# Fitting a nanobody to the surface of SecB

How can a binder cover exposed hydrophobic side chains without stripping water from their polar neighbours and offering nothing in return? This site on SecB, a protein export chaperone from Alteromonadales, poses that problem: its strands mix leucines with hydroxyls and amides, and its loops carry acidic groups.

All structures and binding effects described here are computed, and none is measured in a laboratory.

Target sequence: MDRWNNLKSHFEQDDSLRDIIVTSESRDSWELFFAALQSAEYSHAFTHGGNIATLPDSIDSIWKLQNDAPTLLSVQVGELLVNCHFFKSYEIEFDIDPKDINSKTDFVVLFNFLSWLNKSIKSSVVLTHENSREEVILSIE

Starting nanobody (VHH): QLQLVESGGGLVQAGGSMRLSCAASRNIATDVVGWHRQAPGKQRELVAKITVVKTIYADSVKGRFTISRDNTKNTVYLQMNSLKVEDTAVYYCAAKPPGTVLYYWGQGTQVTVSS

Computed backbone of the complex, before any changes:
């Protein structure tokens, strides 16, 4: 109750997304994430050039695919759609639409996903306003 | 940059069926695409949506309506069965590309269910 009440204003619609950022000093964070996702309960879909494709097991393979068409990983987290992008070696970036966070139940589902990322990747997880690393909503160390 | 054009609405007797179509001006396979409706004097409400992962229905239409997508035709469908008078509304197609909060909306198509 108290955490949702303190944070809910951050999810009001303002024409922007919210970013989830997992930062690691190691490239193995992507392998940890892919391995954790394969064994997790979260349904997901990988697309290449707008078509469903098999999620590769390495980030290097995904970057090869990106050379000729966009890639995206979409993860279903309760009613929340979490989009993962493949930008950097030492950082895993997702976005979410704040329109999907309307209740304490929605927030708890999001918080559990962030906690799952933190444990699975063994790295701190930060939820921020879109493209605003300094506007931290929530951090899990 | 995205146009959505609904078709297939009209008048139908209660208990009947109707299929709505939404033609998109570009590939929408990775968009969140759905149908919303607005009855007179009511707020617009979600009817059904389809994501790259999941299909979601409002409780009031579950078991009666089916959303589907034909990505080769850039078209989304809503099959409506066992129609009730309370399904009477303007039905809007909507699409939201990944990486944005922006929804694109069609003009709407009227569905009228007579008793």
């Amino acid at each position: 109750m108290d955490r949702w009440n303190n944070l809910k204003s951050h999810f009001e619609q303002d024409d922007s997304l919210r970013d989830i950022i997992v930062t690691s000093e190691s490239r193995d964070s992507w392998e940890l994430f892919f391995a954790a996702l394969q064994s997790a309960e979260y349904s997901h879909a990988f697309t290449h050039g707008g078509n469903i494709a098999t999620l590769p097991d390495s980030i290097d393979s995904i970057w090869k695919l990106q050379n000729d068409a966009p890639t995206l990983l979409s993860v279903q987290v309760g009613e929340l759609l979490v989009n993962c992008h493949f930008f950097k070696s030492y950082e895993i970036e997702f976005d979410i639409d704040p329109k999907d966070i309307n209740s304490k139940t929605d927030f708890v589902v999001l918080f559990n996903f962030l906690s799952w990322l933190n444990k699975s990747i063994k790295s701190s997880v930060v939820l921020t306003h879109e493209n605003s690393r300094e506007e931290v909503i929530l951090s899990i160390e | 940059q995205l146009q959505l054009v609904e078709s297939g609405g009209g008048l139908v007797q209660a208990g009947g069926s109707m299929r709505l179509s939404c033609a998109a001006s570009r590939n929408i396979a990775t968009d969140v695409v759905g149908w919303h409706r607005q009855a007179p004097g009511k707020q617009r409400e979600l009817v059904a949506k389809i994501t790259v992962v999941k299909t979601i229905y409002a409780d009031s239409v579950k078991g009666r309506f089916t959303i589907s997508r034909d990505n080769t035709k850039n078209t989304v469908y809503l099959q409506m069965n066992s129609l009730k008078v309370e399904d009477t509304a303007v039905y809007y197609c909507a699409a939201k590309p990944p990486g944005t909060v922006l929804y694109y909306w069609g003009q709407g198509t009227q569905v009228t269910v007579s008793s």

Numbering runs sequentially along each chain and follows no antibody scheme. Each variant is built from, and compared with, the best design so far, called the incumbent.

## 1. T51V+K96N

The binder's Thr51, in CDR2, rests against target Leu81, while Lys96, in CDR3, forms a salt bridge with target Asp97. As far as predicted binding goes, T51V+K96N is highly detrimental. No reliable binding geometry emerges. Losing the charge pair is a plausible cause, but the two substitutions cannot be judged separately.

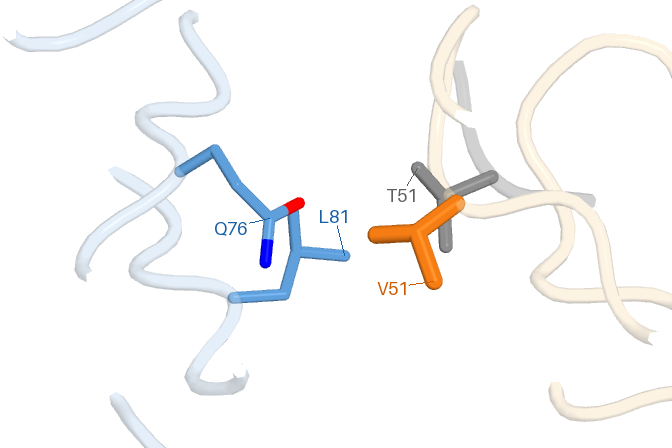
T51V laid onto the earlier design's pose, with the old side chain gray, the new one orange, and target Gln76 and Leu81 blue. Each close-up shows one of several predicted models, with close polar atoms joined by dashes; some don't hold up in repeat predictions, and the text doesn't count them.

## 2. V101H

Val101, in CDR3, lies against the target loop residues Asp15, Ser16 and Leu17. The V101H variant's modelled binding is weaker than the incumbent's. Its contacts are uncertain, though a larger, polar ring may fit this loop less well than compact valine.

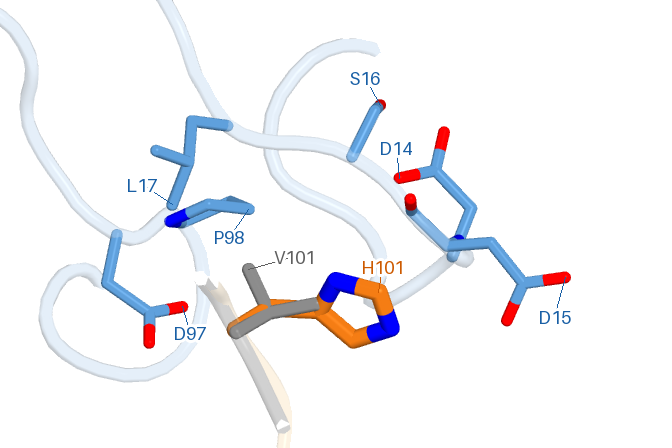
V101H with target Asp15, Ser16, Leu17 and nearby residues.

## 3. P98E+Y103N

In CDR3, Pro98 touches target Leu72, and Tyr103 leans on target Lys99. Versus the incumbent, P98E+Y103N is predicted to bind far worse. The nanobody cannot be placed with confidence. A carboxylate beside leucine, a more flexible loop or the missing aromatic ring could each contribute.

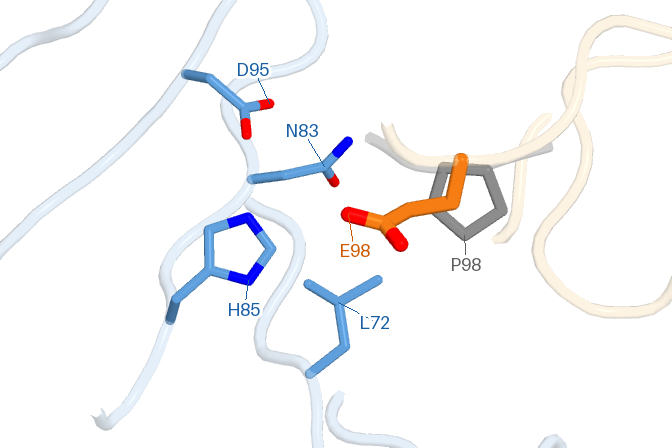
P98E with target Leu72, Asn83, His85 and Asp95.

## 4. T100Y

The binder's Thr100, in CDR3, only grazes target Leu17. In the presence of T100Y, computed binding appears diminished. There is no dependable pose to explain why, but a light contact need not mean there is room for a ring.

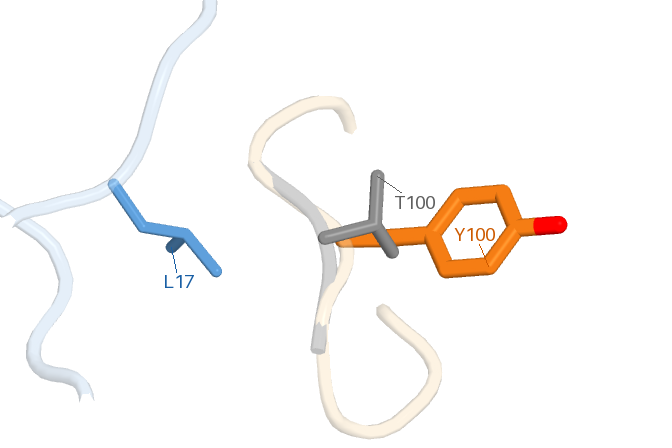
T100Y with target Leu17.

## 5. P98I

Here the binder's Pro98, which meets Leu72 on a target strand, changes alone. Binding after P98I is predicted to be weaker. Isoleucine keeps that contact and also reaches target Asn83, so the contacts do not explain the loss. Proline's restricted backbone may help to shape CDR3.

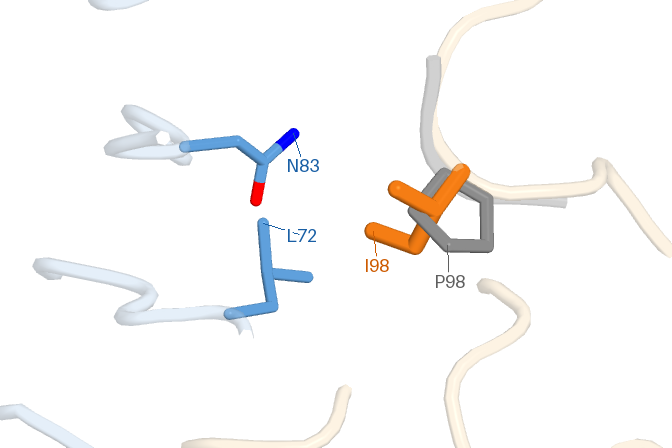
P98I with target Leu72 and Asn83.

## 6. V101R

Arginine replaces the binder's Val101, which sits against target Asp15, Ser16 and Leu17. The binder with V101R is a much weaker predicted hit than the incumbent, and its placement is unresolved. Although an aspartate is nearby, positive charge brings no net benefit. As with histidine, bulk or polarity may be the obstacle.

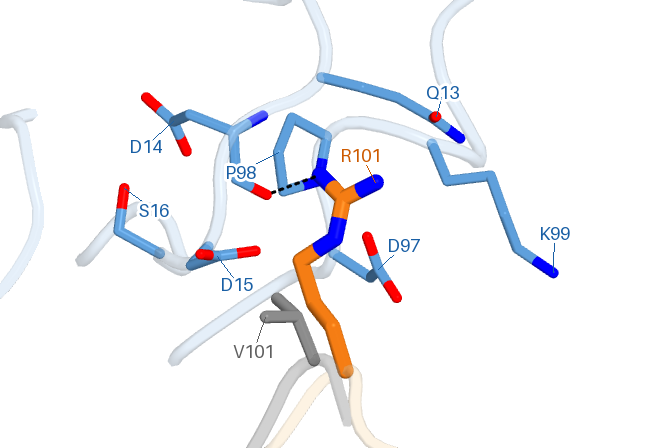
V101R with target residues including Asp15, Ser16, Asp97 and Lys99.

## 7. K96H+G99V

The binder's Lys96 pairs with target Asp97, while its Gly99 brushes target Leu17 and Asp95. For modelled binding, K96H+G99V is severely detrimental. No trustworthy complex results. Histidine, shorter and mostly neutral, probably cannot maintain the salt bridge, although branched valine might also strain the loop.

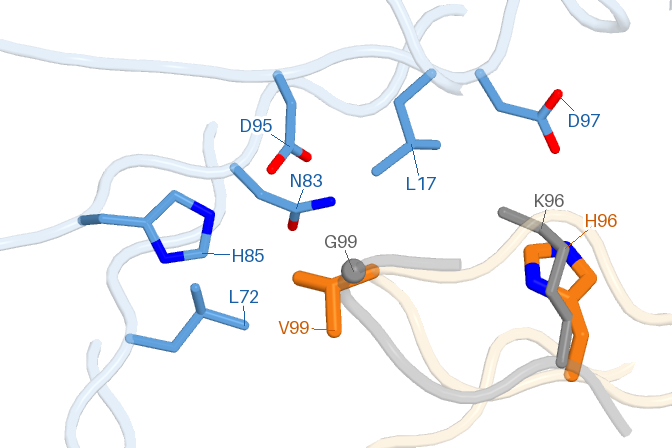
K96H+G99V with target residues including Leu17, His85, Asp95 and Asp97.

## 8. V52L

Val52, in CDR2, contacts the small Ala45 on a target strand. The V52L variant is expected to bind more weakly than the incumbent. Leucine touches target Thr47 and Ser74 instead, which suggests that its extra length trades a snug nonpolar contact for less suitable polar neighbours.

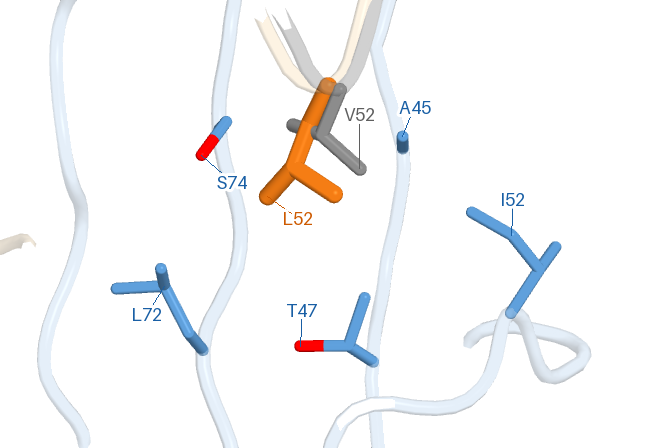
V52L with target Ala45, Thr47, Ile52, Leu72 and Ser74.

## 9. T51N

Asparagine replaces the binder's Thr51, next to target Leu81. Versus the incumbent, T51N is predicted to bind better. Asn51 retains the leucine contact and adds a hydrogen bond to target Gln76, probably because its amide reaches farther than threonine's hydroxyl. T51N is carried forward.

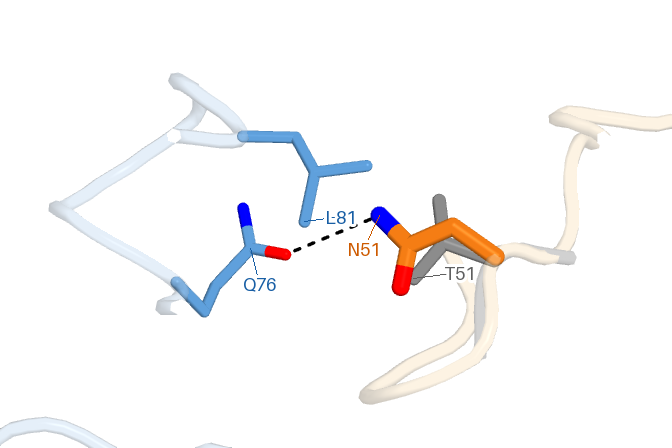
T51N with target Gln76 and Leu81.

## 10. T30N+G99R

Thr30, in CDR1, sits against target Thr47, and Gly99, in CDR3, has only faint contact with target Leu17 and Asp95. With T30N+G99R, computed binding appears enhanced. Asn30 hydrogen-bonds to target Thr47 and extends to Leu72, while Arg99 lies against target His85. The binder's Val52 also gains contact with target Ile52. Either substitution could account for the improvement, and both join the incumbent.

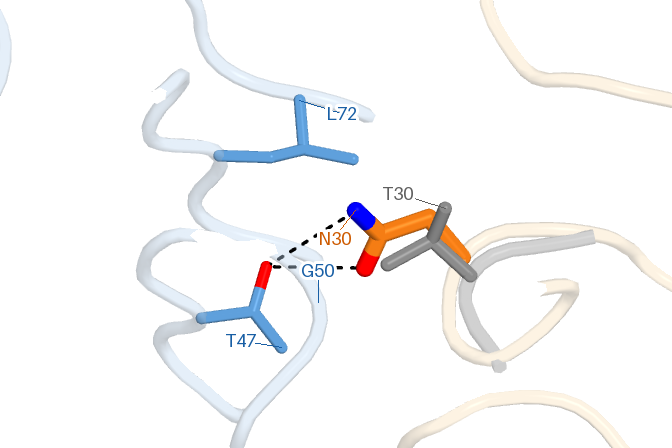
T30N with target Thr47, Gly50 and Leu72.

## 11. N30D

The binder's Asn30 now hydrogen-bonds to target Thr47 and touches Leu72. Predicted binding after N30D is far weaker, with no well-defined pose. Aspartate is nearly the same size, but its side chain is charged and cannot donate a hydrogen bond. The position may need a donor, or may tolerate a partly buried charge poorly.

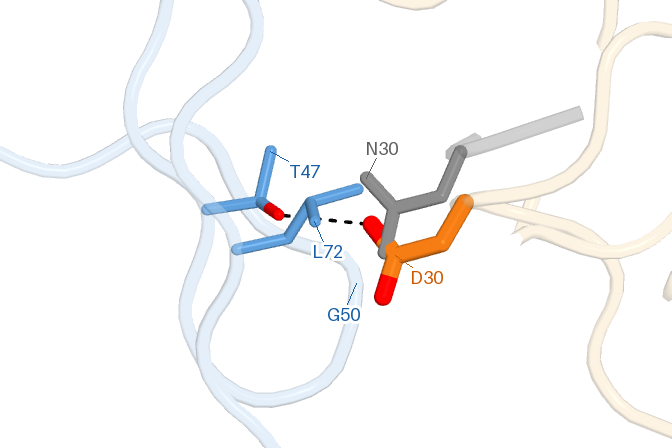
N30D with target Thr47, Gly50 and Leu72.

## 12. N51R+K96Y

The binder's Asn51 engages target Gln76 and Leu81, and its Lys96 pairs with target Asp97. The nanobody with N51R+K96Y is modelled as a far weaker hit than the incumbent. Its contacts cannot be assigned reliably. Arginine may crowd the strand surface, and tyrosine cannot supply the positive charge, but their shares of the loss are unknown.

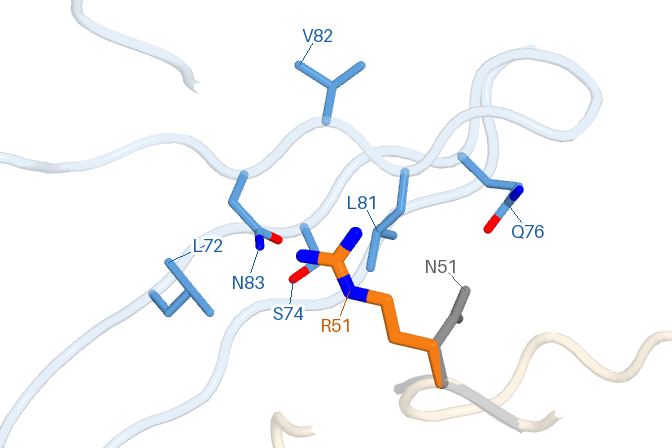
N51R laid onto the earlier design's pose, with target residues including Gln76 and Leu81.

## 13. N30Q+V53Q

The binder's Asn30 meets target Thr47 and Leu72, while Val53, in CDR2, nestles among target Ser43, His44, Ser74 and Gln76. Where predicted binding is concerned, N30Q+V53Q is strongly detrimental. No convincing bound arrangement is found. The longer amide might overshoot Thr47, or glutamine might fit valine's niche poorly.

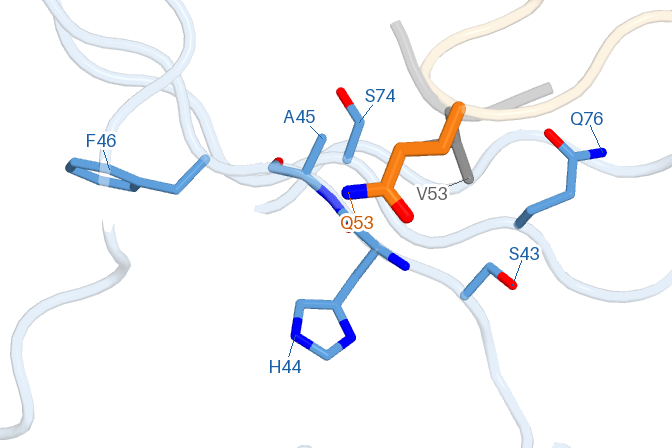
V53Q laid onto the earlier design's pose, with target residues including Ser43, His44, Ser74 and Gln76.

## 14. V53Y

This substitution changes only the binder's Val53, amid target Ser43, His44, Ser74 and Gln76. The V53Y variant's computed binding is much weaker than the incumbent's. Its geometry remains uncertain, but a niche that suits valine may well be too small for tyrosine.

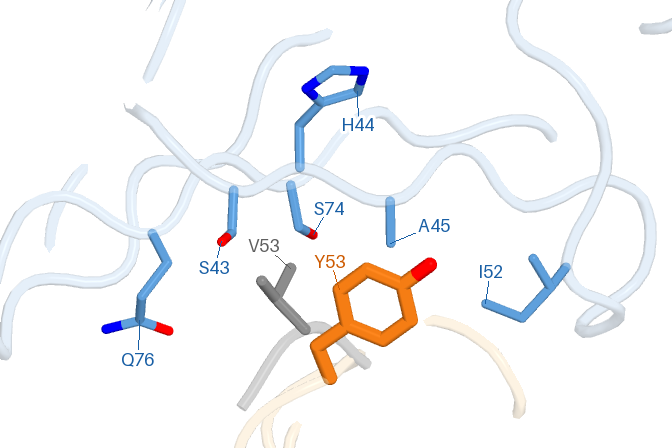
V53Y with target residues including Ser43, His44, Ser74 and Gln76.

## 15. A29T

Ala29, in CDR1, touches Gly50 in a target loop. Versus the incumbent, A29T is expected to bind better. Thr29 preserves the contact and adds a hydrogen bond to the glycine's backbone, a likely source of the gain. A new salt bridge between binder Lys49 and target Asp100 may also help. A29T is kept.

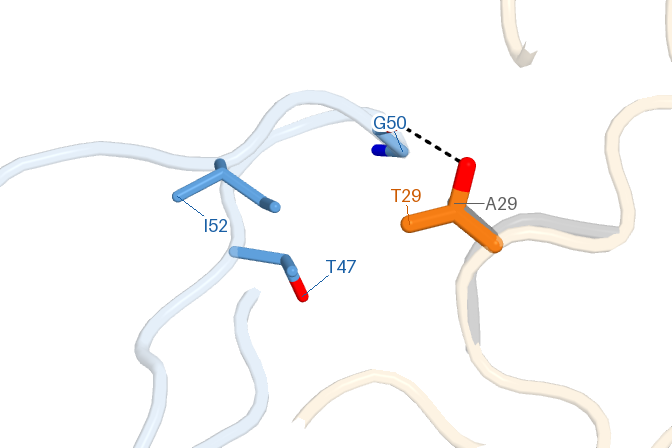
A29T with target Thr47, Gly50 and Ile52.

## What this target wants from a binder

The best design overall carries A29T+T30N+T51N+G99R and is predicted to bind far better than the start, through a confidently modelled interface.

Final sequence: QLQLVESGGGLVQAGGSMRLSCAASRNITNDVVGWHRQAPGKQRELVAKINVVKTIYADSVKGRFTISRDNTKNTVYLQMNSLKVEDTAVYYCAAKPPRTVLYYWGQGTQVTVSS

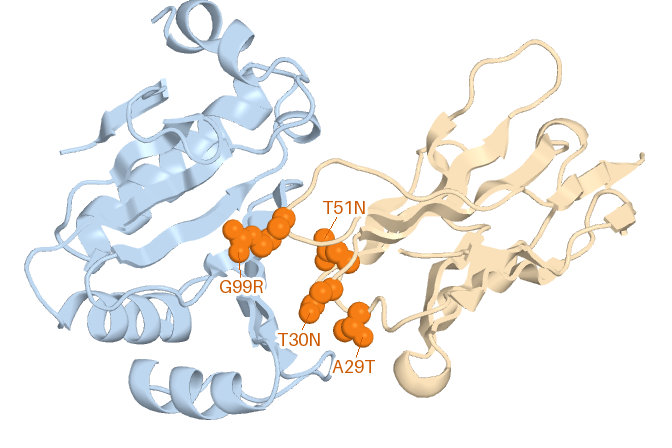
The final complex, with the target pale blue, the binder pale orange, and side chains that differ from the start as orange spheres.

The predictions favor short, neutral hydrogen-bonding side chains where a partner is within reach: binder Thr29 for the backbone of target Gly50, Asn30 for target Thr47, and Asn51 for target Gln76. They also favor binder Arg99 against target His85, although its contribution is never separated from that of Asn30.

Packing is best served, in these models, by compact nonpolar residues: binder Val52 on target Ala45 and Ile52, Val53 in its polar niche, Pro98 on target Leu72, and Val101 along the target loop from Asp15 to Leu17. Lysines at binder positions 49 and 96 complement target Asp100 and Asp97. Every variant lacking Lys96 fares far worse, though each also carries a second substitution.

The predictions argue against extra bulk at binder positions 52, 53, 100 and 101, a negative charge at 30, and replacing the proline at 98. Overall, they favor keeping the close packing and adding hydrogen bonds around it.